Biochemist: The target is an Erwinia type II toxin-antitoxin system toxin of the RelE/ParE family, possibly just one domain: MTQGKRIKLTPKARDDLKDIFSYGVSHYGEVAADADIDRIFTALDMLKHHEIGQRRAEVGENMFSLVAAEHLLFFRPEYEDILVVRVLHHSRDVKRQQHWF

The starting binder is a nanobody: QVQLQESGGGLVQAGGSLRLSCAASGNVFTIVAMGWYRQAPGKERELVASIISYTIKNYADSVKGRFTISRDNAKNTVYLQMNSLKPEDTAVYYCAAASLFRLVSLEPEPEDYEYWGQGTQVTVSS

Computed backbone of the complex, before any changes:
């Protein structure tokens, strides 16, 4: 069967999502913050169904990224799962920040 | 606090259809996942369908092609359209909801849900 892998979130990725939501509520309001979260989950669902993403060896072995609106999803494919390790604003300079992962 | 209220259950003949509704009230802005579980007498509660945000849907194999989960964004209500019902679909159906803060995967487990409704009985006669 060729169906997609399960998507799981690390504690750091979950904290990233909480921070994105909290920031959005404070600056744009709850409706806009909810919409931002929805766009991120839509991108996560695409990973479940498609083999997409850019290899990111500079931040870790077997690490990939995918654009989700204003953010990048950083993930590591595993046997049965795709492990989302971070959700970071696309402006972040990750080359010198390997410990973020 | 979030409260969940199921409705739409009842008695139906095999082959028939029912539509269940679950309305969420209270502090609903943090709710990102909702789902339907069912429990027949003497059996464990099992997933029927779940929805994350507005588009990410999961179904138990036993209901794929027959049941459809959907969500009305304006009302914080989740629906379960149940078609081609079978006697083995007889159970109490429970609505469940989880916040963004509790979600650990796109295929939530029962322990990921913070809020549960009281349940609605669905009985399918042969």

What does the site look like?

Structural biologist: The target offers a helical face, with hydrophobic L17, F21, I37, F41 and L44 among charged residues, beside a strand spanning R6 to L9. The nanobody's CDR2 meets the helices, while CDR3 touches both helices and strand. Numbering is sequential along each chain, rather than by an antibody scheme. All structures and outcomes here are computed, not measured.

Biochemist: What do Y54→F in CDR2 and S105→F in CDR3 do?

Structural biologist: The variant ties with the start in silico. F54 still rests against target D38, and F105 touches target R6 as well as K8, without evident benefit. The start remains the baseline.

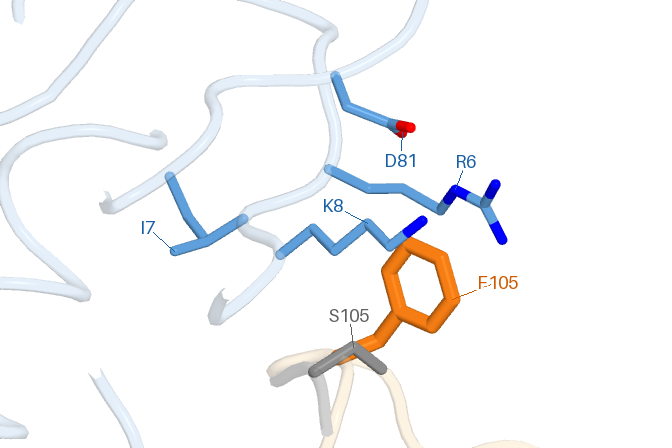
S105→F near target R6, I7 and K8, with the old side chain gray, the new one orange and target residues blue. Throughout, dashed lines are the polar contacts of just the one model drawn; the text goes by what most predictions agree on, which may be fewer bonds.

Biochemist: And N58→S in CDR2?

Structural biologist: Predicted affinity is about unchanged. The shorter serine loses the hydrogen bond to target K48, which therefore seems dispensable.

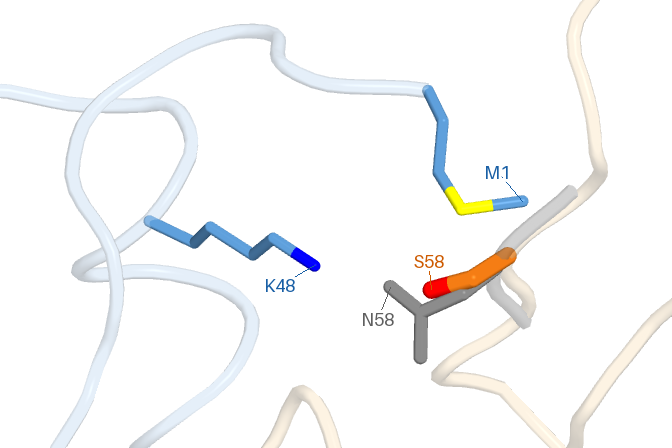
N58→S with target M1 and K48.

Biochemist: How about F29→N in CDR1, with L100→T and F101→G in CDR3?

Structural biologist: That combination underperforms in silico. Leucine 100 touches target L17, F21, I37 and F41, whereas threonine reaches only L17. Lost hydrophobic packing is a plausible cause, though the mutations aren't separated.

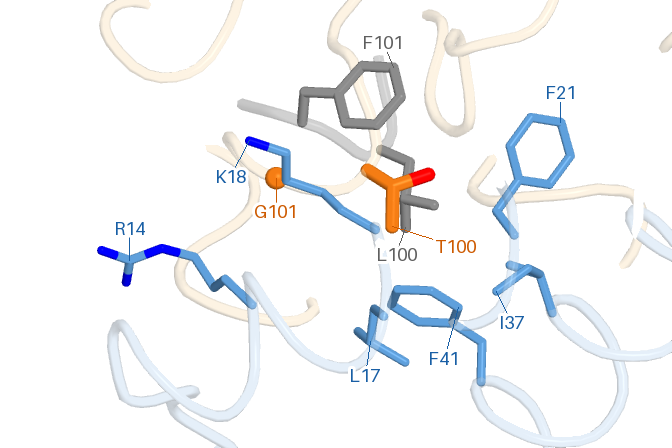
L100→T and F101→G near target R14, L17, K18 and F21.

Biochemist: What about L100→Y alone?

Structural biologist: It is expected to enhance affinity, and becomes the baseline. Tyrosine keeps leucine's partners and adds target K18. Its broad ring probably covers the hydrophobic patch more fully and can lie against the lysine's carbon chain.

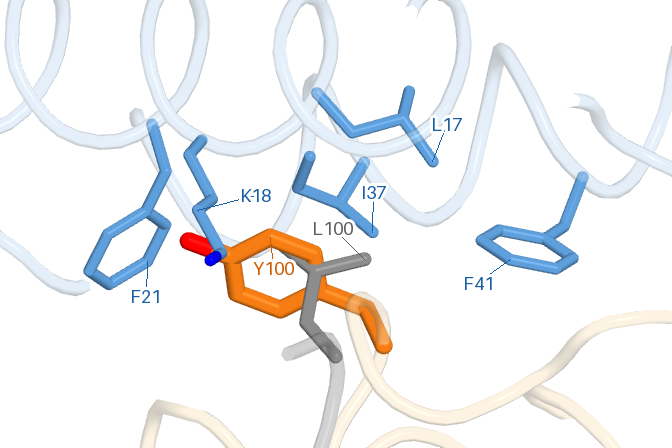
L100→Y among target L17, K18, F21, I37 and F41.

Biochemist: Then T55→S in CDR2, with F101→G and V104→A in CDR3?

Structural biologist: This variant outperforms the baseline in silico and replaces it. Where threonine only grazes target D45, S55 hydrogen-bonds to target D38 through both backbone and side chain. G101 and A104 retain backbone bonds to target R14 and L9, so larger side chains seem unnecessary there. No single mutation can take the credit.

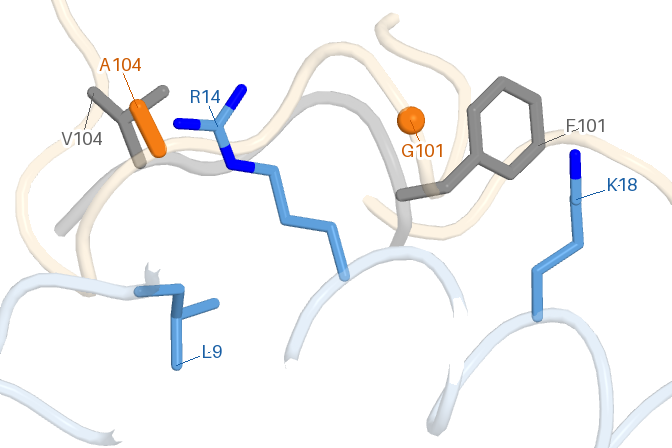
V104→A and F101→G beside target L9, R14 and K18.

Biochemist: What happens with S53→K in CDR2?

Structural biologist: We expect reduced affinity. Lysine gains a salt bridge to target D34, but the hydrogen bonds from binder positions 53, 54 and 55 to target D38 disappear. A small serine apparently lets the loop settle around that carboxylate.

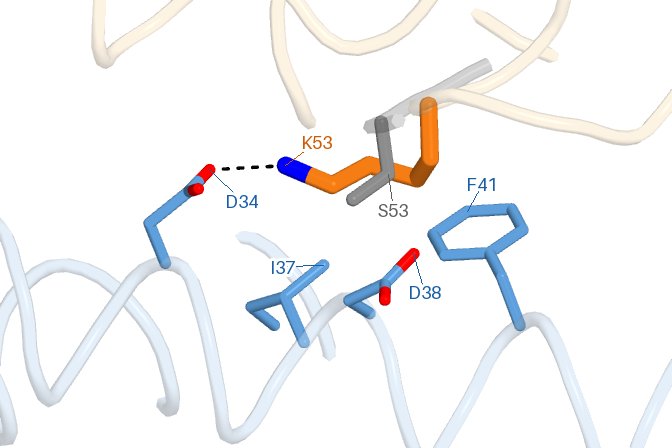
S53→K with target D34, I37, D38 and F41.

Biochemist: And S55→D with E107→K in CDR3?

Structural biologist: Predicted affinity falls sharply. D55 loses serine's bonds to target D38, and K107 loses glutamate's salt bridges to target R6 and K48. Each mutation puts like charges together, so repulsion could contribute at either place.

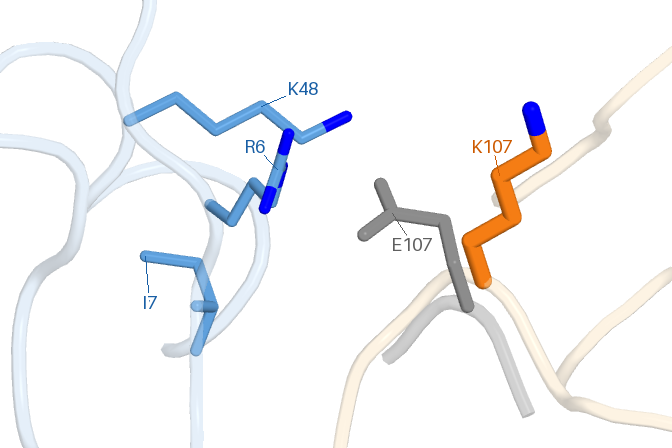
E107→K near target R6, I7 and K48.

Biochemist: Suppose S53→K comes with F29→L and, in CDR3, L103→I?

Structural biologist: The variant underperforms in silico. L29 touches target E30 and I103 maintains contact with target F41, but CDR2 again loses its hydrogen bonds to target D38. The lysine alone could account for that.

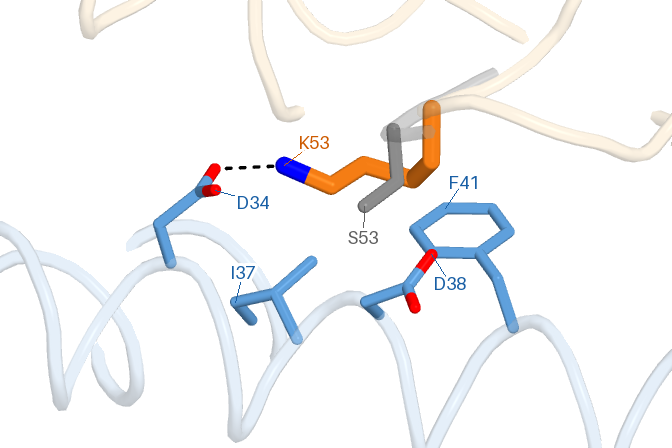
S53→K alongside target D34, I37, D38 and F41.

Biochemist: What of T30→G in CDR1 and I56→V in CDR2?

Structural biologist: Together they are expected to enhance affinity, and both enter the baseline. Binder position 30 has no stable contact either way, and valine keeps isoleucine's partners, target F41 and D45. Binder L103 newly touches target L9, but the contacts don't clearly explain the gain.

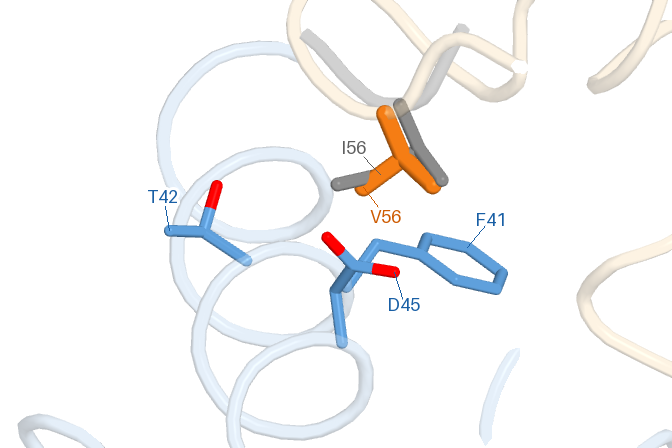
I56→V beside target F41, T42 and D45.

Biochemist: How do Y100→A and L106→N in CDR3 fare?

Structural biologist: They underperform by a wide margin in silico. Alanine reaches only target L17. Leucine 106 nestles among target I7, L9, F41, L44 and D45. Asparagine hydrogen-bonds to D45 but gives up L9, L44 and the backbone pairing with I7. Both hydrophobic anchors appear weakened.

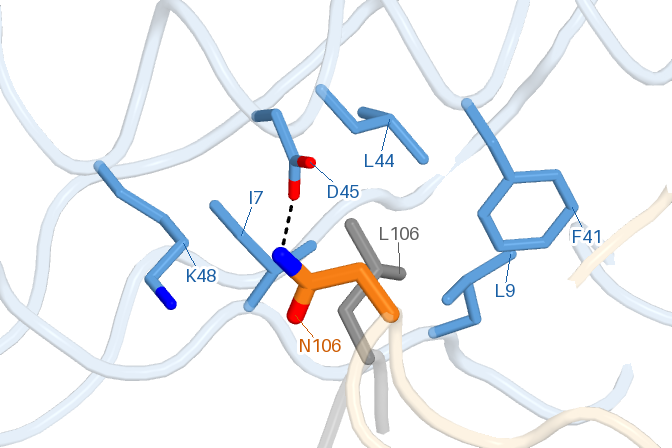
L106→N among target I7, L9, F41, L44 and D45.

Biochemist: And I52→R in CDR2, with Y54→F and Y100→F?

Structural biologist: A large reduction in affinity is expected. F100 keeps tyrosine's partners, while F54 lacks the hydroxyl that now bonds to target D34. R52 still touches target F41, but places a charge where a hydrophobic side chain sat. That may be costly, though it isn't isolated.

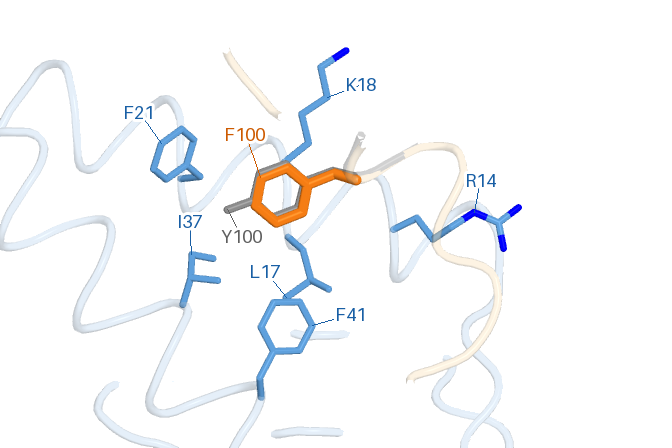
Y100→F near target L17, K18, F21 and I37.

Biochemist: Does A104→Y change anything?

Structural biologist: It performs much like the baseline in silico. The ring adds contact with target R14, and the backbone bond to target L9 persists, suggesting that the backbone matters most here.

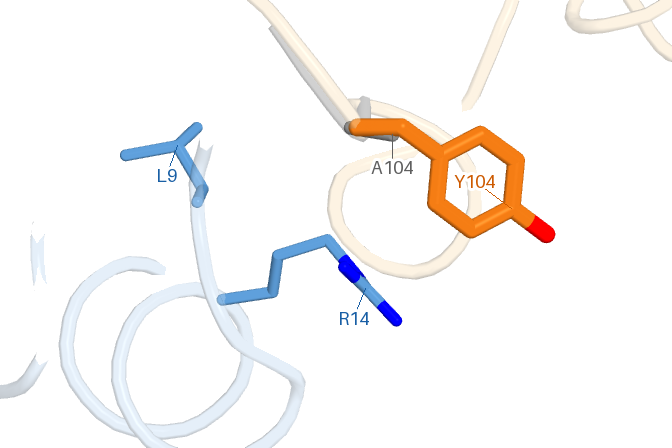
A104→Y with target L9 and R14.

Biochemist: What about F29→Y with Y100→W?

Structural biologist: Expected affinity stays about level. Y29 adds a hydrogen bond to target E30, and W100 reaches target F41 as well as tyrosine's partners. The extra contacts bring no clear advantage, so neither mutation is kept.

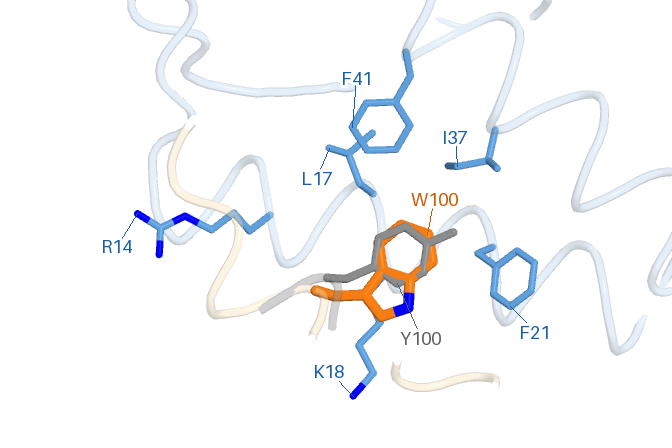
Y100→W among target L17, K18, F21, I37 and F41.

Biochemist: And Y100→F by itself?

Structural biologist: It matches the baseline in silico. Target L17, K18, F21 and I37 remain in contact, so the ring seems to matter more than the hydroxyl. This points to I52→R or Y54→F in the earlier drop involving F100.

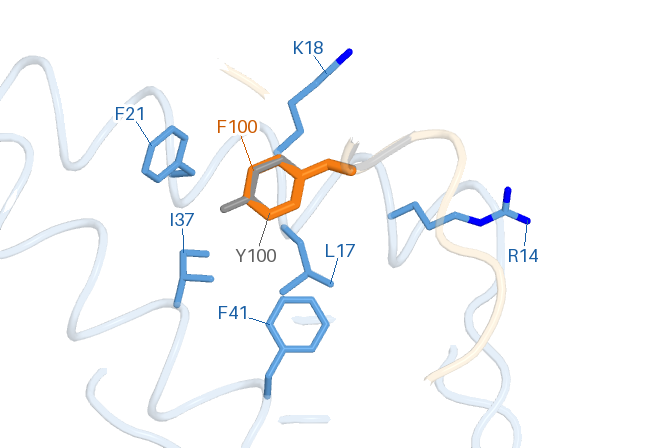
Y100→F against target L17, K18, F21 and I37.

Biochemist: How about V56→Y, Y100→D and L106→N?

Structural biologist: That variant underperforms severely in silico. No reliable binding arrangement emerges, so its contacts can't be read. Putting charged and polar groups in place of both CDR3 hydrophobic anchors is a likely cause.

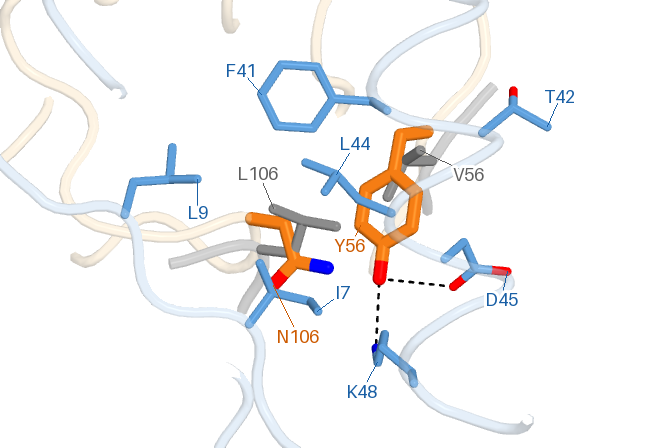
L106→N and V56→Y near target I7, F41, L44 and D45.

Biochemist: What do S53→R and L106→F give?

Structural biologist: They are expected to reduce affinity greatly. Arginine trades serine's hydrogen bond for a salt bridge to target D38, while binder Y54 loses its bonds to target D34 and D38. F106 keeps the backbone pairing with target I7 but loses target L9 and D45. Either larger side chain may disturb the fit.

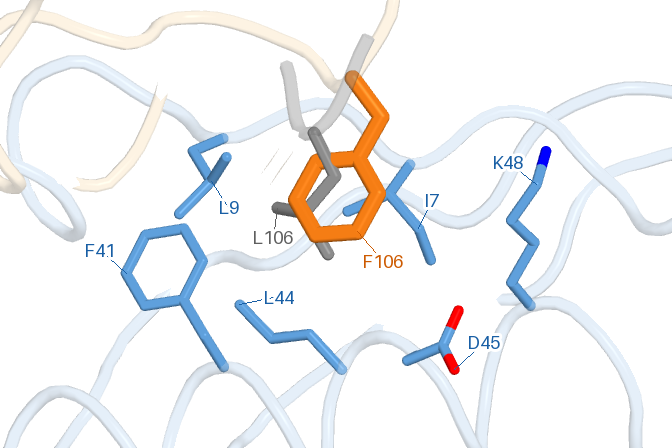
L106→F among target I7, L9, F41, L44 and D45.

Biochemist: And L106→F with Y100→S?

Structural biologist: This pair also underperforms heavily in silico. Serine loses target K18, F21 and I37, and F106 again misses target L9, though it reaches K48. Removing the ring at 100 could explain much of this, leaving the cost of F106 uncertain.

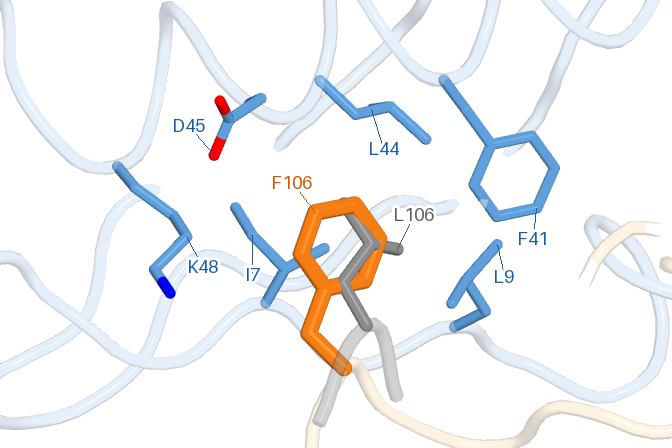
L106→F with target I7, L9, F41, L44 and K48.

Biochemist: What about S105→L?

Structural biologist: Little change in affinity is predicted. Like serine, leucine lies against target K8, so extra hydrophobic bulk seems to offer little here.

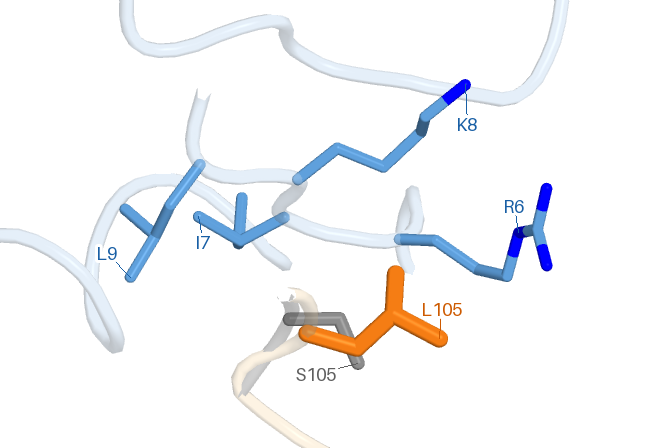
S105→L beside target R6, I7, K8 and L9.

Biochemist: Which design comes out best overall?

Structural biologist: The baseline carrying T30→G, T55→S, I56→V, L100→Y, F101→G and V104→A. It far outperforms the start in silico, with a confidently predicted interface. Its sequence is: QVQLQESGGGLVQAGGSLRLSCAASGNVFGIVAMGWYRQAPGKERELVASIISYSVKNYADSVKGRFTISRDNAKNTVYLQMNSLKPEDTAVYYCAAASYGRLASLEPEPEDYEYWGQGTQVTVSS

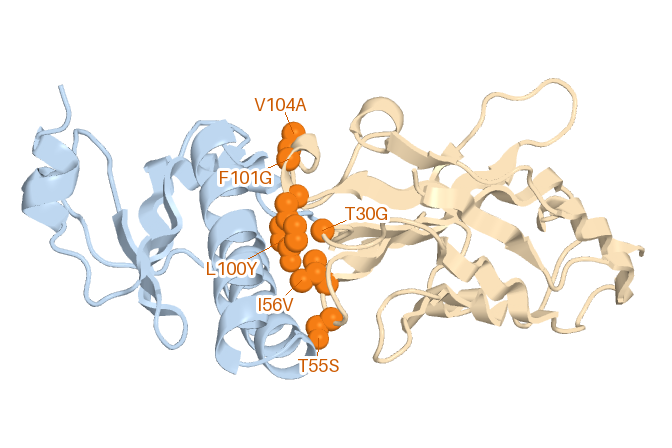
The final complex, with the target pale blue, the binder pale orange and side chains that differ from the start as orange spheres.

Biochemist: So what does this target want from a binder?

Structural biologist: The predictions favor an aromatic ring at binder position 100, over target L17, K18, F21 and I37. Tyrosine and phenylalanine serve about equally, and tryptophan appears tolerated. They favor leucine at 106, between the target's strand and helix, with the backbones of 104 and 106 paired to target L9 and I7. Side chains at 104 and 105 can vary, and glycine suffices at 101.

Around target F41, the preferred design has aliphatic residues at binder positions 32, 52, 56 and 103. Its serines at 53 and 55 bond to target D38, Y54 bonds to target D34, and E107 pairs with target K48.

Avoid long basic residues at 53, even when they form salt bridges, and small or polar residues at 100. Be wary of arginine at 52, aspartate at 55, lysine at 107 and replacements for L106, although these appear only in combinations.